# Nanobody designs against a Clostridium DUF1659 domain-containing protein

Target, a DUF1659 domain-containing protein from Clostridium: MPAETSLVSKSLILEIENGTKSSGEILYRKKTFSGLNPNATPEDLLVVAKAIKAVLADNTGRFLESDLSELIEV

Starting nanobody, numbered sequentially along the chain: QVQLQESGGGLVQAGGSLRLSCAVSGITVSLAVMYWYRQAPGKQRELVAIIFGGGDTLYADSAKGRFTISRDNTKNTVYLQMDNLKPEDTAVYYCNAYVLRTEYWGQGTQVTVSS

The predicted pose of the binder on its target:
């Protein structure tokens, strides 16, 4: 049967430095910022991520996108 | 088209409070990341606060504990409540949005904090 997805929400996740292991490996915690425009491009998301980074005291790791989509029978 | 219009600036004594408003048309504030920036004379423009569509907020260190960003979705308006104002908060305050590869700015509202 035919099916489609419908984007429900788009979020930005930043990895934020959260200490180190004894090996020297950097540990990260994740912080999620929800309610981004569902049509946002990766460029749009990076602009937002860089603005967040500019006001954070901690160093950041990766910038991640999290999308939640509904499965719909059409 | 998209328009951002700030208001609520003025002259206030140190320790006082002001509430800035940013009336928004052409985009829905609950579907955008909204920003307050400020620029003091001779200084670079700096980010003050962010509010996300989901309601999360973030503040620059200079604003933490004194400023609160909020919005009213029914009025499509973003606010900046500024408490315990200091002379170093003197600046033009700008409302800003970045939506779908386009950056939008208001004209700014002057805040002057006397000692």
């Amino acid at each position: 049967m035919p099916a489609e997805t419908s984007l429900v929400s788009k979020s930005l996740i930043l990895e934020i430095e959260n200490g180190t292991k004894s090996s020297g490996e950097i540990l990260y915690r994740k912080k999620t910022f929800s309610g981004l425009n569902p049509n946002a491009t990766p460029e749009d998301l990076l602009v937002v991520a860089k603005a967040i980074k500019a006001v954070l005291a901690d160093n950041t790791g990766r910038f991640l996108e999290s999308d939640l989509s509904e499965l719909i029978e059409v | 088209q998209v328009q951002l219009q700030e208001s609520g600036g003025g002259l206030v004594q140190a320790g006082g409070s002001l509430r800035l408003s940013c009336a928004v048309s052409g985009i829905t504030v609950s579907l955008a990341v909204m920003y307050w920036y400020r620029q003091a004379p001779g200084k670079q423009r700096e980010l003050v606060a962010i509010i996300f569509g989901g309601g999360d907020t973030l503040y620059a260190d200079s604003a933490k504990g004194r400023f609160t960003i909020s919005r009213d979705n029914t009025k499509n308006t973003v606010y900046l409540q500024m408490d315990n104002l200091k002379p170093e908060d003197t600046a033009v305050y700008y409302c800003n949005a970045y939506v779908l590869r386009t950056e939008y700015w208001g004209q700014g509202t002057q805040v002057t904090v006397s000692s």

All structures and outcomes are computed predictions, and none was confirmed by experiment.

## Design 1: V29S

V29, in the binder's CDR1, had no consistent contact with the target. For this binder, V29S was predicted to help binding, and it became the baseline. The serine made no consistent contact either, but binder F52 now reached target L36. Any benefit was probably indirect, perhaps through the way the loops settled.

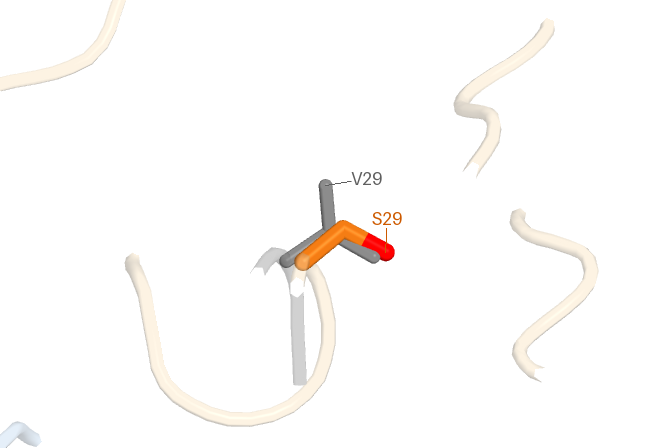
V29S is shown with no target residue near enough to draw, in a scheme of gray for old side chains, orange for new and blue for the target. These views use one predicted model apiece and draw its polar contacts as dashes; the description keeps to bonds found in a majority of the models.

## Design 2: Y98R

Y98, in the binder's CDR3, lay against D44 and V47 on the target's helix. Variant Y98R behaved as a severely compromised binder in the prediction and was dropped. The arginine kept V47 but lost D44, despite their opposite charges. Binder D56 and L100 gained contacts, while I50 left target A51 and G53 lost a backbone hydrogen bond to target G35. A flexible, charged chain probably covered this part of the helix less well than a ring.

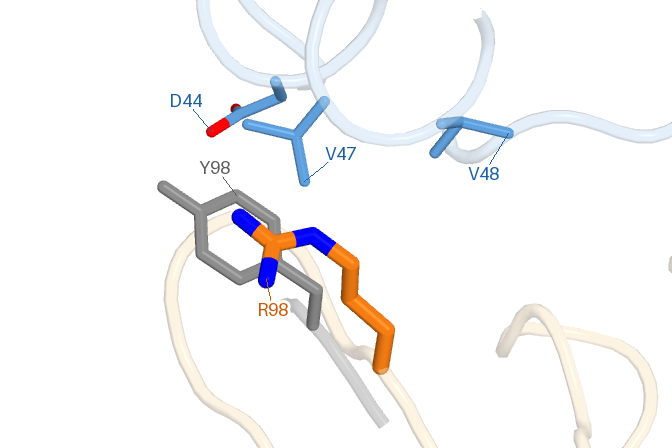
Y98R is shown with target D44, V47 and V48.

## Design 3: Y59F

Y59, in the binder's CDR2, only grazed target V55. Introducing Y59F kept the predicted affinity about level, so the baseline stood. The phenylalanine grazed V55 too, suggesting that the hydroxyl contributed little. The backbone bond between binder G53 and target G35 disappeared without evident cost.

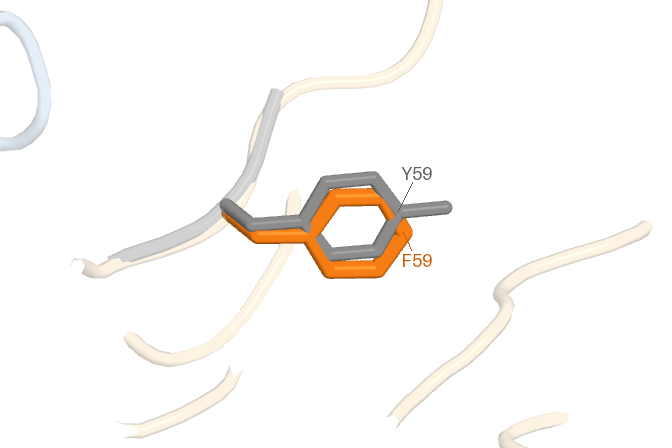
Y59F is shown with no target residue near enough to draw.

## Design 4: L100F

L100, in the binder's CDR3, rested against N39 in a target loop. For this binder, L100F was predicted to hinder binding and was not kept. The ring touched target N37 as well as N39, so added contact did not explain the result. A rigid aromatic group may have fitted this polar loop poorly.

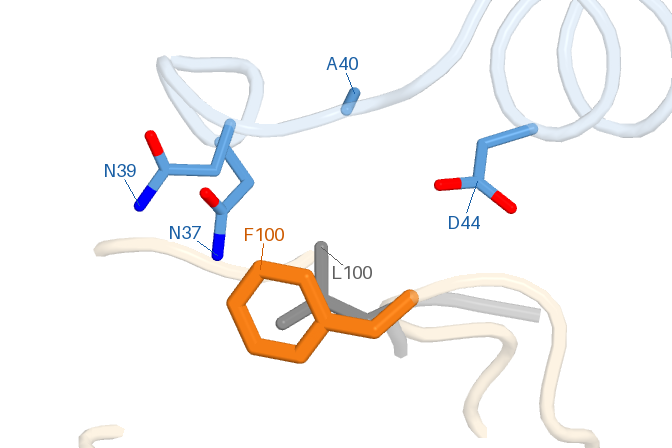
L100F is shown with target N37, N39, A40 and D44.

## Design 5: D56E/L58G/Y59F/Y98F

In the binder's CDR2, D56 brushed target K31 through S34, L58 sat against target F33, I52 and V55, and Y59 grazed V55. In CDR3, Y98 lay on target D44 and V47. The variant behaved as a far poorer binder in the model and was discarded. It could not be placed reliably on the target. Removing the leucine side chain from a hydrophobic patch was a plausible cause, but the substitutions could not be separated.

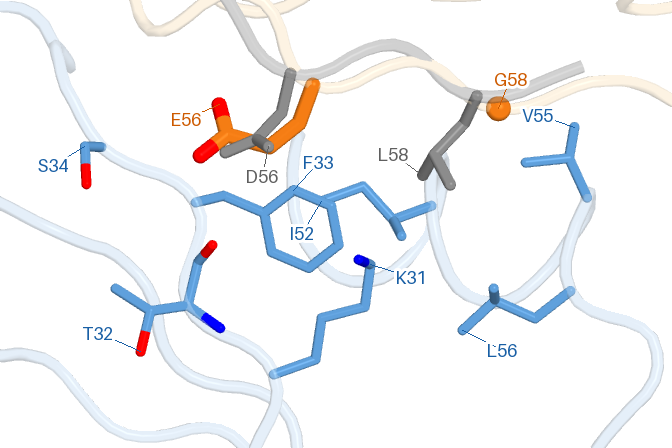
D56E and L58G are shown with target K31 through S34, I52, V55 and L56.

## Design 6: F52I

F52, in the binder's CDR2, contacted the hydrophobic target residues F33, L36, V48 and I52. Introducing F52I raised the predicted affinity, and it joined V29S in the baseline. The isoleucine kept all these partners except V48. The backbone of binder L31 gained a hydrogen bond to target N37, while the bond from binder G53 to target G35 was lost. A smaller hydrophobic side chain may have let the binder seat better between the target's strand and helix.

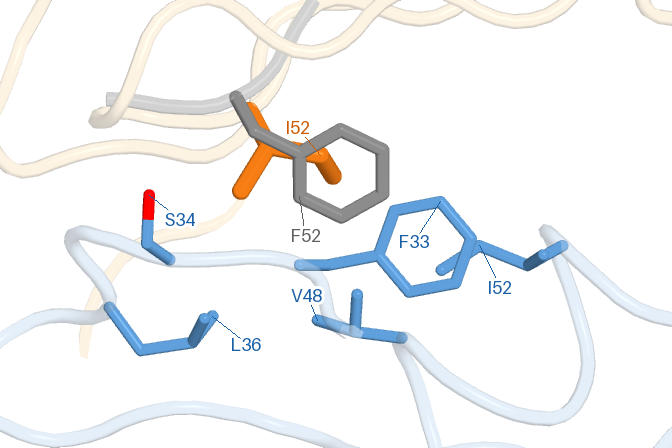
F52I is shown with target F33, S34, L36, V48 and I52.

## Design 7: V99I

V99, in the binder's CDR3, made only glancing contact with target N37. For this binder, V99I was predicted to be binding-neutral and was not adopted. The isoleucine brushed target D44 instead, consistent with a peripheral position. Binder L31 lost its bond to N37 and binder I52 lost target L36, so neither contact appeared essential.

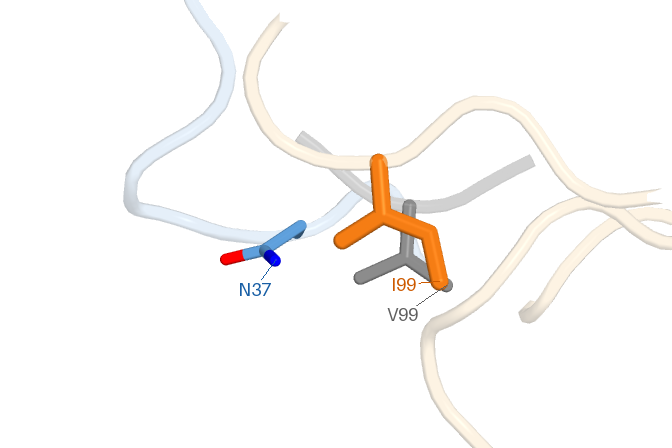
V99I is shown with target N37.

## Design 8: L31T/Y35I/D56Y/L58W

In the binder's CDR1, L31 bonded through its backbone to target N37, and Y35 covered target A51. In CDR2, D56 lay against target F33 and hydrogen-bonded to the backbone of S34, while L58 contacted target F33, I52, V55 and L56. The variant behaved as a badly compromised binder in the prediction and was set aside. No dependable binding mode emerged. Large rings at 56 and 58 may have crowded the interface and displaced the aspartate's bond, though the CDR1 substitutions could also have contributed.

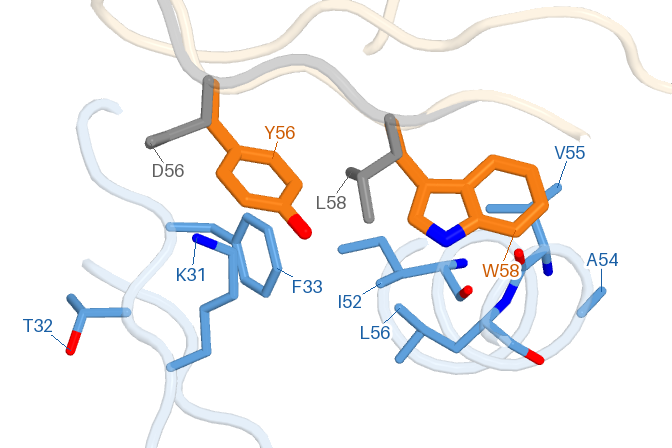
L58W and D56Y are laid onto the earlier design's pose, with target K31, T32, F33, I52, A54, V55 and L56.

## Design 9: L100I

Binder L100 now rested against both N37 and N39 of the target. Introducing L100I left the predicted affinity essentially unchanged, and leucine stayed. The isoleucine kept both contacts and added target A40. Taken with L100F, this suggested that the loop accepted a medium aliphatic side chain more readily than a ring.

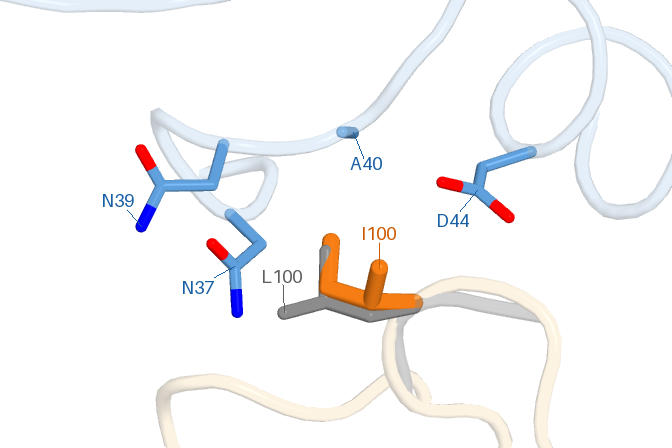
L100I is shown with target N37, N39, A40 and D44.

## Design 10: Y98R

In the baseline carrying F52I, binder Y98 lay against target D44 and V47 and also hydrogen-bonded to D44. For this binder, Y98R was predicted to hinder binding greatly, and tyrosine was retained. The arginine again held only V47 and formed no salt bridge. The same result in two backgrounds suggested that a nearby acid was not enough to make this a site for positive charge.

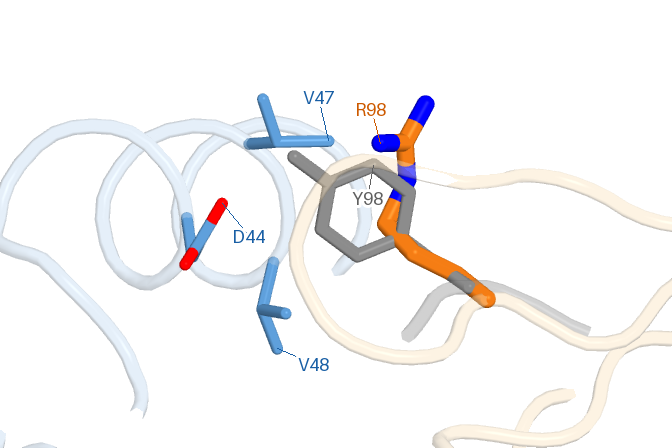
Y98R is shown in the newer background with target D44, V47 and V48.

## Design 11: V33I/D56G/L58A/L100G

Binder V33, in CDR1, touched target V48. Binder D56 engaged target F33 and S34, L58 filled the hydrophobic patch beside F33, and L100 met target N37 and N39. The variant behaved as a much weaker binder in the model and was rejected. Its position on the target was uncertain. Trimming side chains in both CDR2 and CDR3 probably removed too much support, although no single substitution could be blamed from this design.

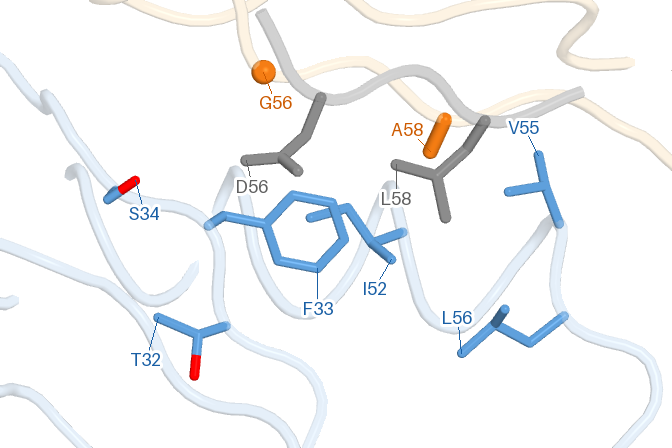
L58A and D56G are shown with target T32, F33, S34, I52, V55 and L56.

## Design 12: D56G

Binder D56 lay against F33 on the target's strand and hydrogen-bonded to the backbone of S34. Introducing D56G alone sharply lowered the predicted affinity, and the baseline was unchanged. The glycine made no lasting contact, and the binder adopted a different pose. The aspartate therefore appeared to anchor CDR2 to the strand, although glycine's flexibility may also have unsettled the loop. Its loss could have contributed to the results of designs 5, 8 and 11.

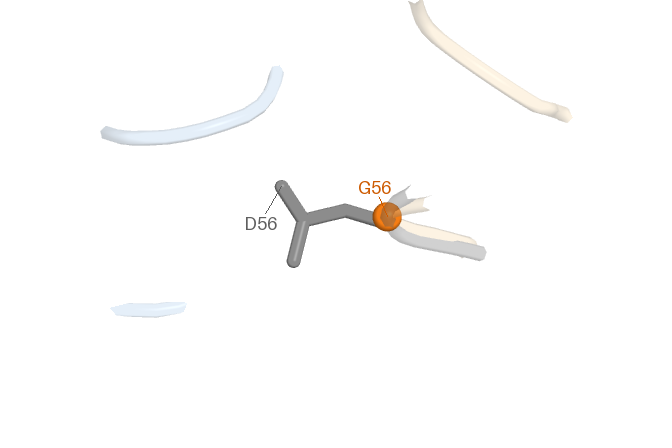
D56G is shown with the old binder laid onto the new pose and no target residue near enough to draw.

## Design 13: L31F/G54A/L58F/Y59R

Binder L31 bonded through its backbone to target N37, and G54, in CDR2, shared a backbone hydrogen bond with target S34. Binder L58 contacted target F33, I52, V55 and L56, and Y59 grazed V55. For this binder, the combination was predicted to hinder binding severely and was not kept.

Binder F31 touched N37 without the hydrogen bond, A54 preserved the bond to S34, and R59 had no consistent partner. Binder F58 retained V55 and L56 but lost target F33 and I52. That ring may have been too bulky to settle between strand and helix, though its effect was not isolated.

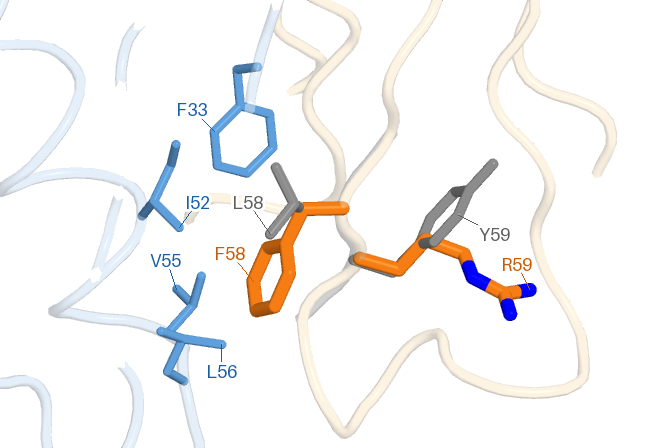
L58F and Y59R are shown with target F33, I52, V55 and L56.

## Design 14: I52V/L58V/Y98F/V99Y

Binder I52 contacted target F33, L36 and I52, while L58 contacted target F33, I52, V55 and L56. Binder Y98 lay on target D44 and V47 and bonded to D44, and V99 brushed target N37. The variant behaved as an improved binder in the prediction, and all four substitutions entered the baseline.

Binder V52 kept only F33, and V58 kept all its partners except L56. Binder F98 gave up the hydrogen bond but held D44 and V47 and added target V48, while Y99 still only brushed N37. Binder D56 gained a further hydrogen bond to target S34. Compact valines may have let CDR2 sit more snugly on the strand, but the credit belonged to the set. Position 98 evidently could do without its hydroxyl here.

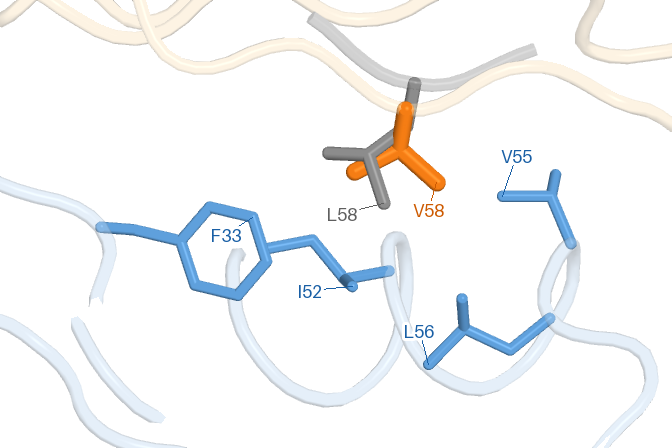
L58V is shown with target F33, I52, V55 and L56.

## Design 15: V33T/I50L/D56F/L100Y

Binder V33 touched target V48, and I50, in CDR2, lay against target A51 and I52. Binder D56 contacted target F33 and bonded to S34, while L100 met target N37 and N39. Introducing these substitutions greatly lowered the predicted affinity, and they were discarded. The model found no convincing placement. Phenylalanine could not supply the aspartate's hydrogen bonds, and a ring at 100 had already fared poorly, so both were plausible contributors.

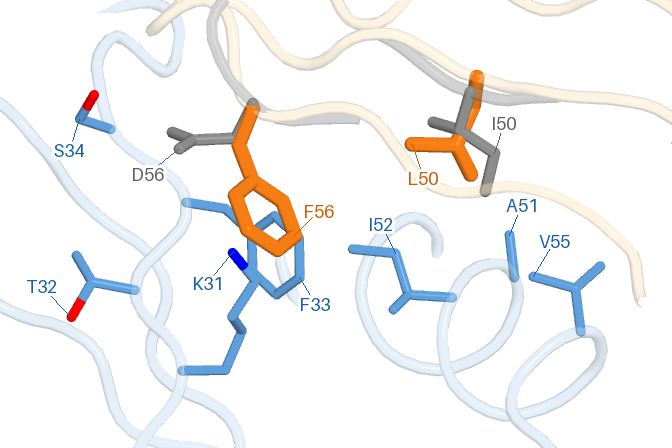
D56F and I50L are laid onto the earlier design's pose, with target K31 through S34, A51, I52 and V55.

## Design 16: G54L

Binder G54 shared a backbone hydrogen bond with target S34. For this binder, G54L was predicted to hinder binding, and glycine stayed. The leucine preserved the bond and added contact with S34 and G35, while binder L31 came against target N37. However, binder I50 lost target A51, and D56 lost its extra bond to S34. The new side chain may have nudged CDR2 away from more useful contacts.

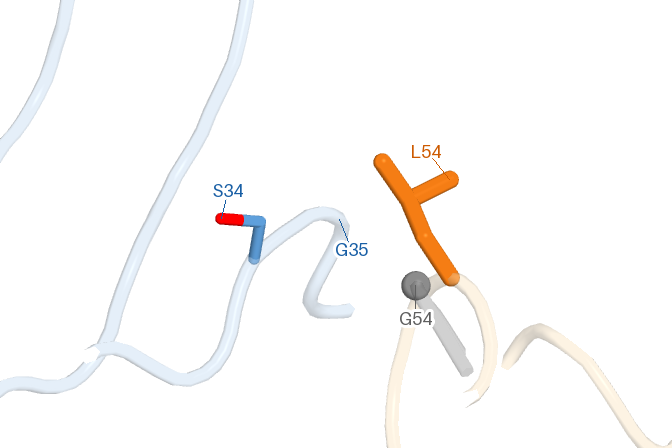
G54L is shown with target S34 and G35.

## The final design

Design 14 was the best overall, with a confidently modelled interface and much better predicted binding than the start. Relative to the starting nanobody, it carried V29S/F52V/L58V/Y98F/V99Y.

Final sequence: QVQLQESGGGLVQAGGSLRLSCAVSGITSSLAVMYWYRQAPGKQRELVAIIVGGGDTVYADSAKGRFTISRDNTKNTVYLQMDNLKPEDTAVYYCNAFYLRTEYWGQGTQVTVSS

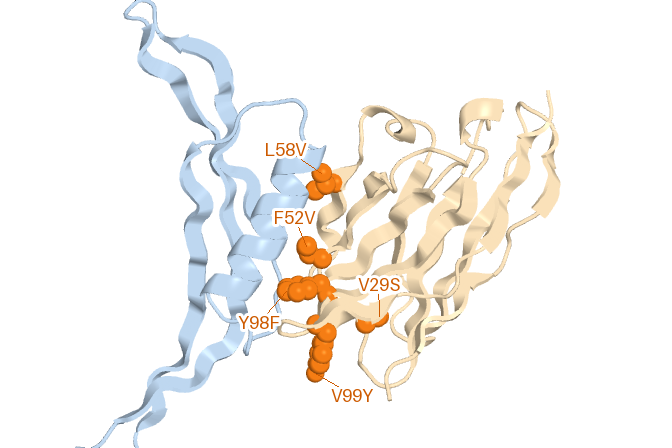
The whole final complex is shown with the target in pale blue, the binder in pale orange and the side chains that differ from the start as orange spheres.

## What the predictions favored

At the target's strand, the predictions favored binder G54 and D56, both hydrogen-bonded to S34. Every design that replaced D56 fared far worse, though only glycine was tested alone. Beside target F33, they favored compact hydrophobic residues at binder 52 and 58, with valine at both in the best design.

Along the target's helix, they favored an aromatic ring at binder 98 over D44, V47 and V48. Binder V33, Y35, I50 and framework L47 covered target V48, A51, I52 and V55, and the backbone of R101 bonded to D44, but none of these was varied alone. At the target's N37 and N39 loop, leucine or isoleucine suited binder 100. Serine at 29 was favored without direct contact, and 59 and 99 accepted conservative changes.

The predictions argued against arginine at 98, phenylalanine at 100, leucine at 54 and losing the aspartate at 56. Rings or very small residues at 58 also looked unfavorable, though they appeared only in combinations.